Student: The site on this DinI family protein mixes acidic side chains with leucines and a tryptophan, and has a basic loop alongside. How can a nanobody cover the greasy parts while satisfying the charged ones?

Target: MKIELAIDRMKKLPDGAIPELESELLKRLSKQFDNCQLTIKRASNDGLSVFGGDKNEVEQILQETWESADEWFY

Starting nanobody: QVQLQESGGGLVQAGGSLRLSCAAAGRVSSINVVGWFRQAPGKEREFVGTMSWRGGSTYYADSVKGRFIISRDNAKNTVYLQMNSLKPEDTAVYYCAASTFRHIHNPIYLYWGQGTQVTVSS

A model of the two together, with the target as the first chain:
Amino acid sequence: MKIELAIDRMKKLPDGAIPELESELLKRLSKQFDNCQLTIKRASNDGLSVFGGDKNEVEQILQETWESADEWFY
Amino acid sequence: QVQLQESGGGLVQAGGSLRLSCAAAGRVSSINVVGWFRQAPGKEREFVGTMSWRGGSTYYADSVKGRFIISRDNAKNTVYLQMNSLKPEDTAVYYCAASTFRHIHNPIYLYWGQGTQVTVSS
Repeated sequence: MKIELAIDRMKKLPDGAIPELESELLKRLSKQFDNCQLTIKRASNDGLSVFGGDKNEVEQILQETWESADEWFY
Repeated sequence: QVQLQESGGGLVQAGGSLRLSCAAAGRVSSINVVGWFRQAPGKEREFVGTMSWRGGSTYYADSVKGRFIISRDNAKNTVYLQMNSLKPEDTAVYYCAASTFRHIHNPIYLYWGQGTQVTVSS
């Protein structure tokens, strides 16, 4: 399963947010899916693309991860 | 999946008003936040404002605060952007976007419309 997450480059994020998000998100994805490849990039707008899997399941994991940032990102 | 379609763009003189619509279709029940963005030629896409789909809470960019009003028609699954006191610098392609995230501050927008052109003449 291949996952591409674009985050709007104009969105203000704490330093180190992208590497920490990548680590935590891949950890959570690997609990449910085998052979996950995750790419996170800053881009002109937010977006999520999922290949070889259910986008809705990935959206839910992304939402839970993003909205619980105080649990894994200080 | 969610499909979004903007409408209502056009040419308007400075000081005028225009109302944009964003119609949602598909898995509409999964939408929690709708946002408006705009992009002028040669510039990055800029946040305009956002609304909680169910609660109606809104948050606006400073550049449009007090001039733009986001509203919603639940029966039509449609969000509106009422643009008042328009300025030439408001000229852009306007996009609506939707998120399944529950908070209106800094969500990831997962679905995007195609955009509608707004041109404000001086």

Tutor: It needs both shape and polar partners. All structures and outcomes here are computed, and none is measured. Numbering runs sequentially along each chain, without an antibody scheme.

The binder's CDR3 loop makes most of the contacts. Its Phe101 and Ile108 lie against the target's Trp66, while its Asn106 and Tyr111 hydrogen-bond to the target's Lys11 and Glu59. Each trial alters the baseline, the best design so far.

Student: What happens with I108R and L110Y?

Tutor: Predicted binding is much weaker. Binder Ile108 touches target Ile7, Asp46 and Trp66, and binder Leu110 touches target Leu48 and Glu59. The variant has no reliable pose, but charge and extra bulk plausibly fit these partly greasy spots poorly.

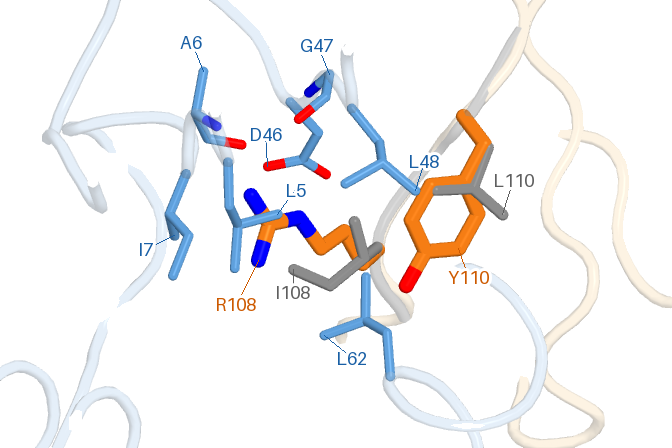
I108R and L110Y overlaid on the baseline pose near target Ile7, Asp46 and Leu48, with old side chains gray, new ones orange and target residues blue. In every panel, a dashed line is a polar contact in that particular model; the text goes by what most predictions agree on, which may be fewer bonds.

Student: How about N106R with Y109F?

Tutor: Predicted affinity falls sharply, and the binder cannot be placed with confidence. Arginine would put a positive charge beside target Lys11, the partner of binder Asn106, which may be unfavorable. Binder Tyr109 bonds to target Asp46 through backbone, so the cost of removing its hydroxyl is unclear.

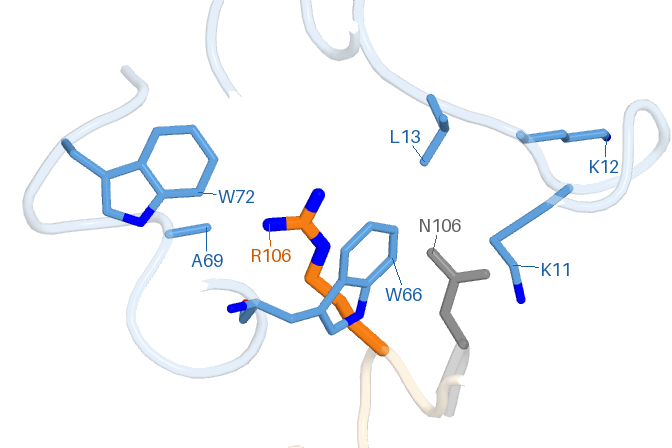
N106R overlaid on the baseline pose near target Lys11, Lys12 and Trp66.

Student: And N106Q with Y111A?

Tutor: The pair is predicted to weaken binding greatly, leaving the pose uncertain. Glutamine keeps the amide at binder position 106 but lengthens its reach, and alanine removes the group that bonds to target Glu59. Either could be responsible.

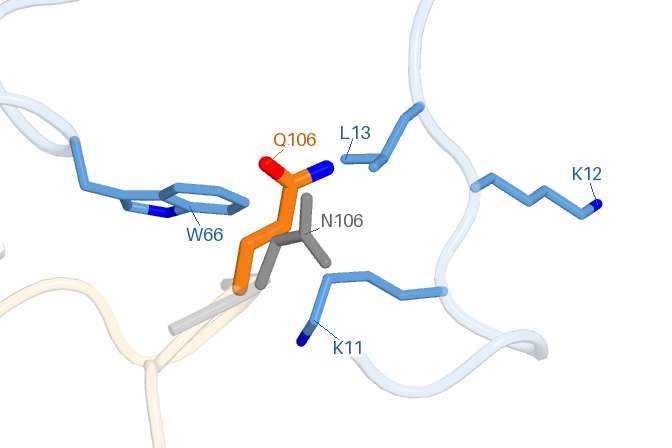
N106Q overlaid on the baseline pose near target Lys11 and Trp66.

Student: What do F101E and I108Q do?

Tutor: Predicted binding is greatly reduced, with no dependable pose. Binder Phe101 rests against target Leu62, Gln63, Trp66 and Glu67. A glutamate there might repel Glu67, while glutamine at 108 brings a polar group to Trp66's nonpolar surface.

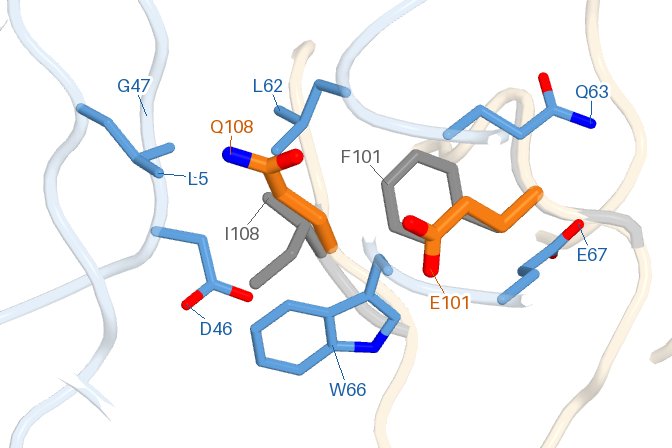
I108Q and F101E overlaid on the baseline pose near target Leu62, Trp66 and Glu67.

Student: What about H103N with I108L?

Tutor: Predicted affinity rises greatly, and this becomes the baseline. Binder Leu108 keeps target Asp46 and Trp66 but trades Ile7 for Leu62. Where binder His103 leans on target Glu67, Asn103 makes a backbone hydrogen bond to it.

Elsewhere, binder Thr100 gains a bond to target Glu59, and binder Leu110 reaches target Gly47. The binder's Arg27 and Asn106 lose their bonds to the target's Asn56 and Lys11. Leucine branches farther from the backbone than isoleucine and may seat the loop better, though the two changes share the credit.

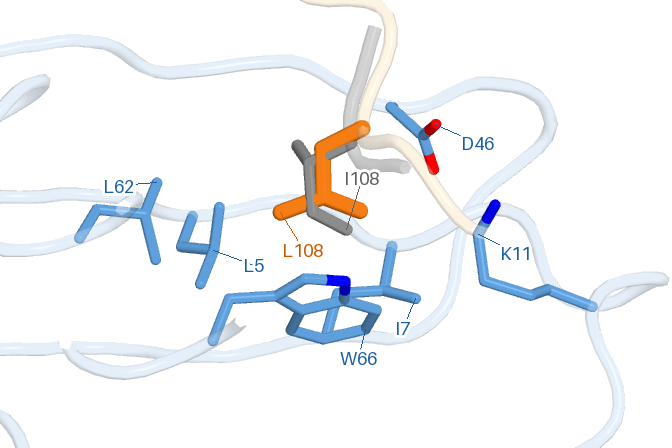
I108L among target Ile7, Asp46, Leu62 and Trp66.

Student: From there, what of L108I and Y109Q?

Tutor: Predicted affinity decreases steeply, and no trustworthy pose emerges. Restoring isoleucine may cost the contact with target Leu62. The backbone bond from binder Tyr109 to target Asp46 does not reveal what its ring contributes.

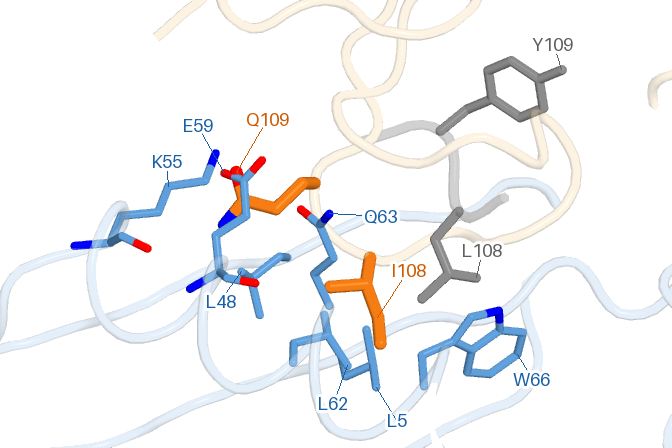
L108I and Y109Q overlaid on the baseline pose near target Leu48, Leu62 and Trp66.

Student: And L108I with R102K?

Tutor: Predicted binding is weaker. Binder Lys102 keeps arginine's backbone bond to target Glu67, while Ile108 swaps target Leu62 for Ile7. The Thr100 bond to target Glu59 and the Leu110 contact with target Gly47 disappear, although binder Gln1 and Arg27 pick up target Lys55 and Asn56. This suggests that leucine matters at 108, but the lysine could also contribute.

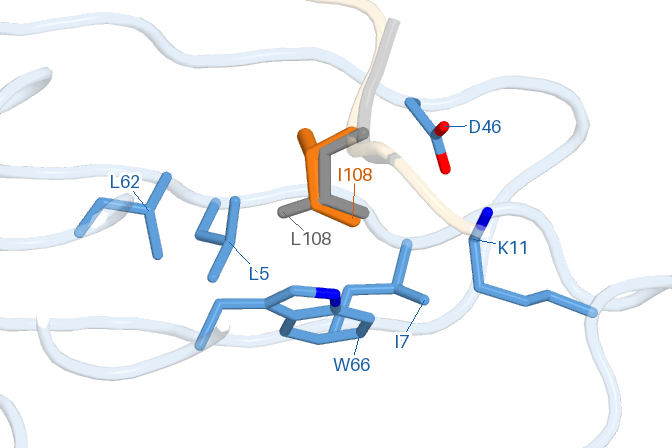
L108I beside target Ile7, Leu62 and Trp66.

Student: What does F101Y do alongside L108I?

Tutor: Together they are predicted to weaken binding considerably. Binder Tyr101 hydrogen-bonds to the backbone of target Trp66 and Glu67, but gives up Leu62 and Gln63. Binder Ile108 also misses Leu62, and Thr100 loses target Glu59. The new hydrogen bonds apparently do not make up for these losses.

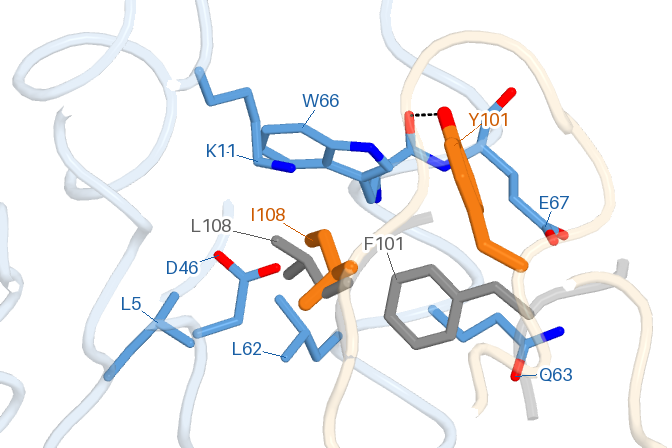
F101Y and L108I near target Leu62, Trp66 and Glu67.

Student: How do F101M and Y111K fare?

Tutor: Predicted binding is far weaker, and the binder adopts another pose. Its Met101 lies against target Ala69, Asp70 and Phe73, and its Lys111 meets Trp66 instead of Glu59. Offering an opposite charge does not guarantee a salt bridge.

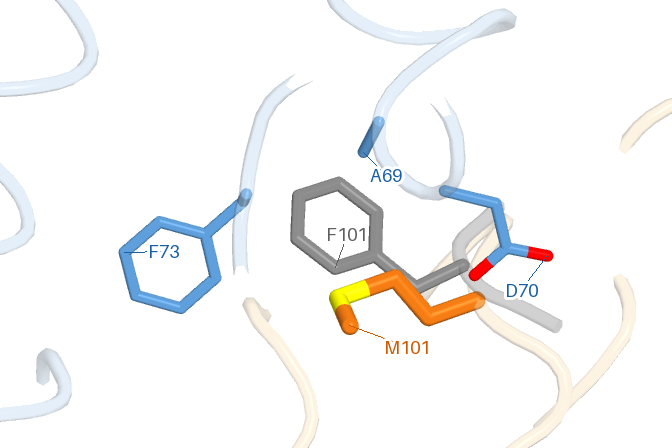
F101M near target Ala69, Asp70 and Phe73, with the old binder overlaid on the new pose.

Student: What about Y109R and Y111I?

Tutor: Predicted affinity drops a long way, with the placement unresolved. Isoleucine cannot reproduce the hydrogen bond from binder Tyr111 to target Glu59. Arginine at 109 might seem suited to the acidic surroundings, but the pair shows no benefit.

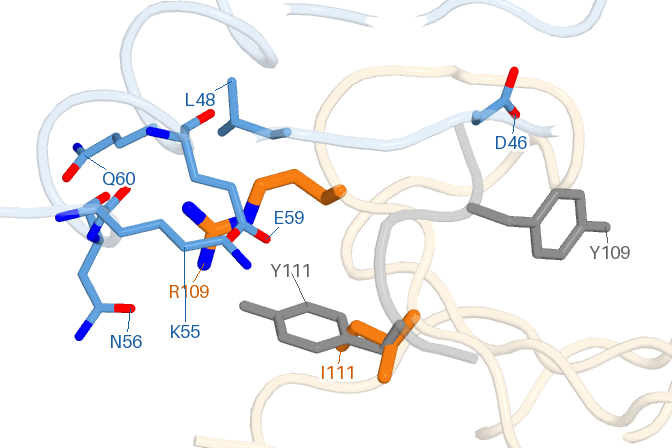
Y109R and Y111I overlaid on the baseline pose near target Asp46, Lys55 and Glu59.

Student: And F101E with Y111V?

Tutor: Predicted binding is again much reduced, without a credible pose. An acid would sit near target Glu67, and valine offers target Glu59 no hydrogen bond. Both are plausible liabilities.

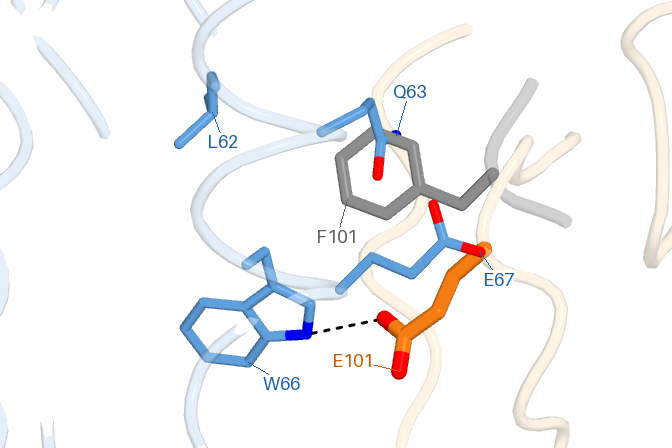
F101E with target Leu62, Gln63, Trp66 and Glu67.

Student: What happens with L108M and Y111F?

Tutor: Predicted affinity falls heavily, and the pose is in doubt. Phenylalanine keeps the ring at binder position 111 but lacks a hydroxyl for target Glu59. Flexible methionine may also fit against target Leu62 and Trp66 less well than leucine. Conservative changes can still be costly.

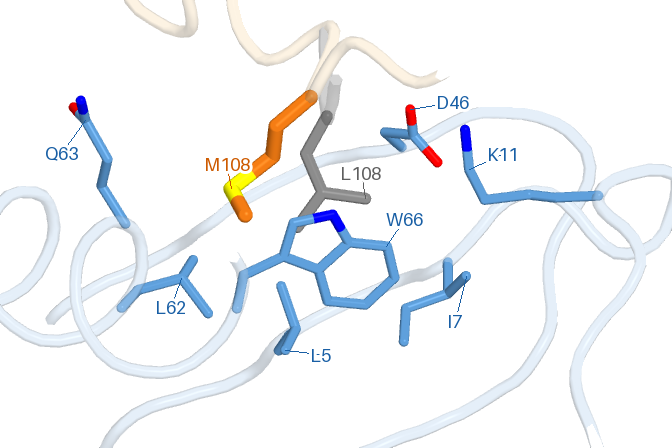
L108M overlaid on the baseline pose near target Asp46, Leu62 and Trp66.

Student: How about F101W and P107I?

Tutor: These are predicted to weaken binding markedly. Binder Trp101 keeps target Leu62, Gln63 and Trp66 but loses Glu67, and Ile107 retains proline's backbone bond to target Lys11. Binder Leu108, however, leaves Leu62. The larger ring may crowd it, or the loop may miss proline's stiffness.

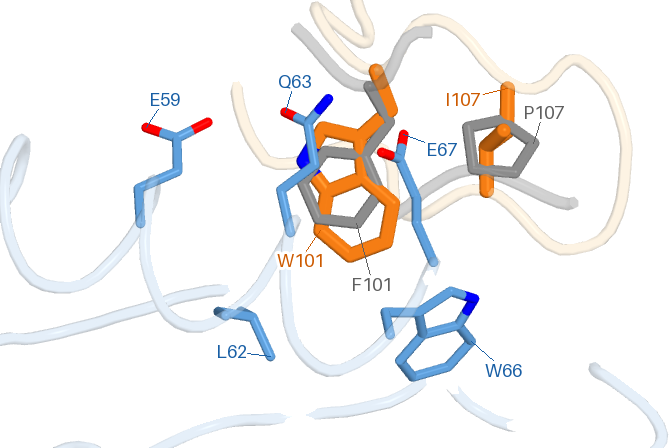
F101W and P107I near target Leu62, Gln63 and Trp66.

Student: What do T100I and L108I give?

Tutor: Predicted binding is substantially weaker. Binder Ile100 touches target Glu59 and Gln63 and makes a backbone bond to Gln63, but threonine's hydrogen bond to Glu59 is gone. Binder Ile108 loses target Leu62, and Leu110 loses target Gly47 and Leu48, so the loop seems less well seated.

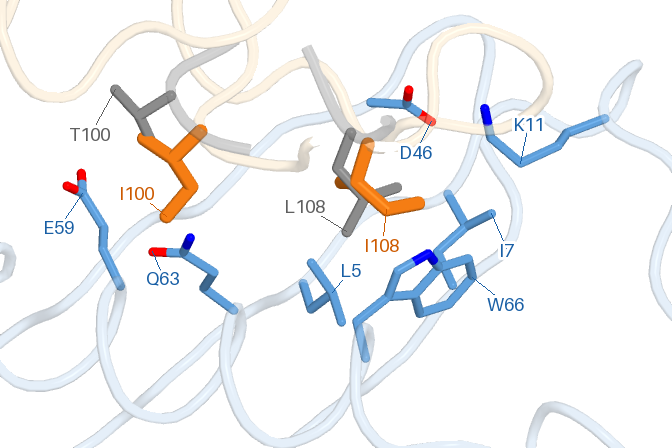
L108I and T100I near target Glu59, Gln63 and Trp66.

Student: And T100I with L108R?

Tutor: Predicted affinity decreases greatly, and no pose is convincing. The binder loses a hydroxyl that serves target Glu59 and puts a charge where Leu108 meets target Leu62 and Trp66. Nearby target Asp46 apparently is not enough to compensate.

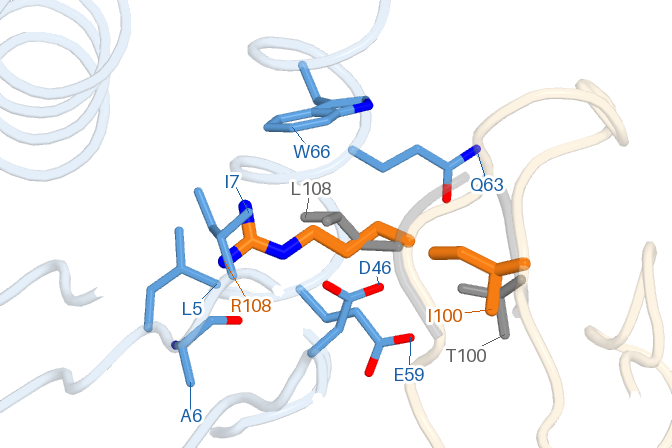
L108R and T100I overlaid on the baseline pose near target Asp46, Glu59 and Trp66.

Student: What about F101D and N103K?

Tutor: Predicted binding is severely reduced, with no settled pose. Binder Phe101 and Asn103 both contact target Glu67. Lysine could complement that acid, but aspartate might repel it, as suspected for glutamate at 101.

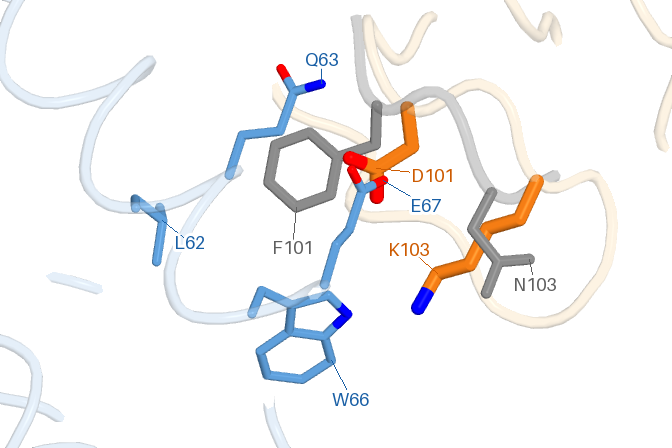
F101D and N103K overlaid on the baseline pose near target Gln63, Trp66 and Glu67.

Student: How do F101G and Y111H turn out?

Tutor: Predicted binding is improved, and both changes join the baseline. Binder His111 preserves tyrosine's contact and hydrogen bond with target Glu59. Gly101 only grazes target Gln63 and Glu67, but binder Arg102 now rests against Glu67, and Asn103 against Trp66 and Glu67.

Glycine may give its neighbors the room or flexibility to settle, although its effect cannot be separated from histidine's. The phenylalanine ring is thus dispensable here, so its loss alone is a poor explanation for the earlier results at 101.

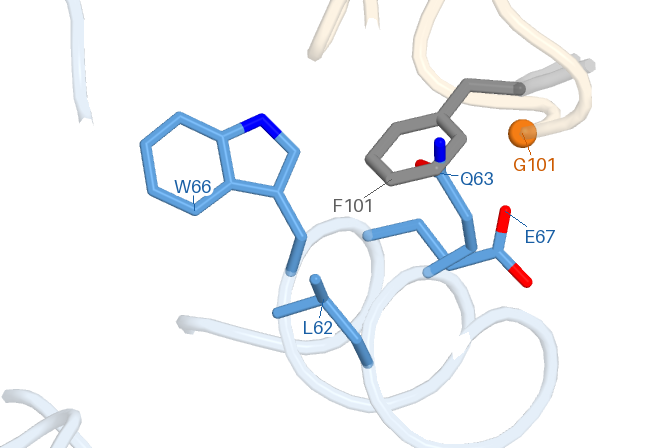
F101G beside target Leu62, Gln63, Trp66 and Glu67.

Student: Which design is best overall?

Tutor: This one, carrying F101G, H103N, I108L and Y111H. Its predicted binding is far stronger than the starting design's, and its interface is modelled with confidence.

Final nanobody: QVQLQESGGGLVQAGGSLRLSCAAAGRVSSINVVGWFRQAPGKEREFVGTMSWRGGSTYYADSVKGRFIISRDNAKNTVYLQMNSLKPEDTAVYYCAASTGRNIHNPLYLHWGQGTQVTVSS

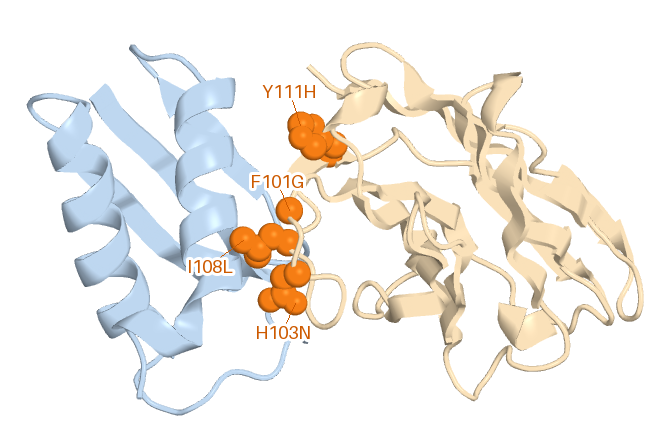
The whole final complex, with the target pale blue, the binder pale orange and side chains that differ from the start as orange spheres.

Student: So what does this target want from a binder?

Tutor: The predictions favor leucine at binder position 108, against target Asp46, Leu62 and Trp66, with Leu110 covering target Gly47 and Leu48. They favor hydrogen-bonding side chains facing target Glu59: threonine at 100, and histidine or tyrosine at 111. Position 101 can be as small as glycine, with Arg102 forming a salt bridge to target Glu67 and Asn103 lying against Trp66.

Around that core, binder Asn106 and Pro107 hold target Lys11, and binder Tyr109 and Trp112 bond to target Asp46. The binder's framework Glu44 pairs with target Arg9, its Arg45 touches target Asn45, and its Arg27 bonds to target Asn56.

The predictions disfavor acids at 101, charged or polar residues at 108, a return to isoleucine there, longer side chains at 106, and nonpolar replacements at 100 or 111. Since every trial pairs two changes, these preferences are inferred from patterns and remain uncertain for any single position.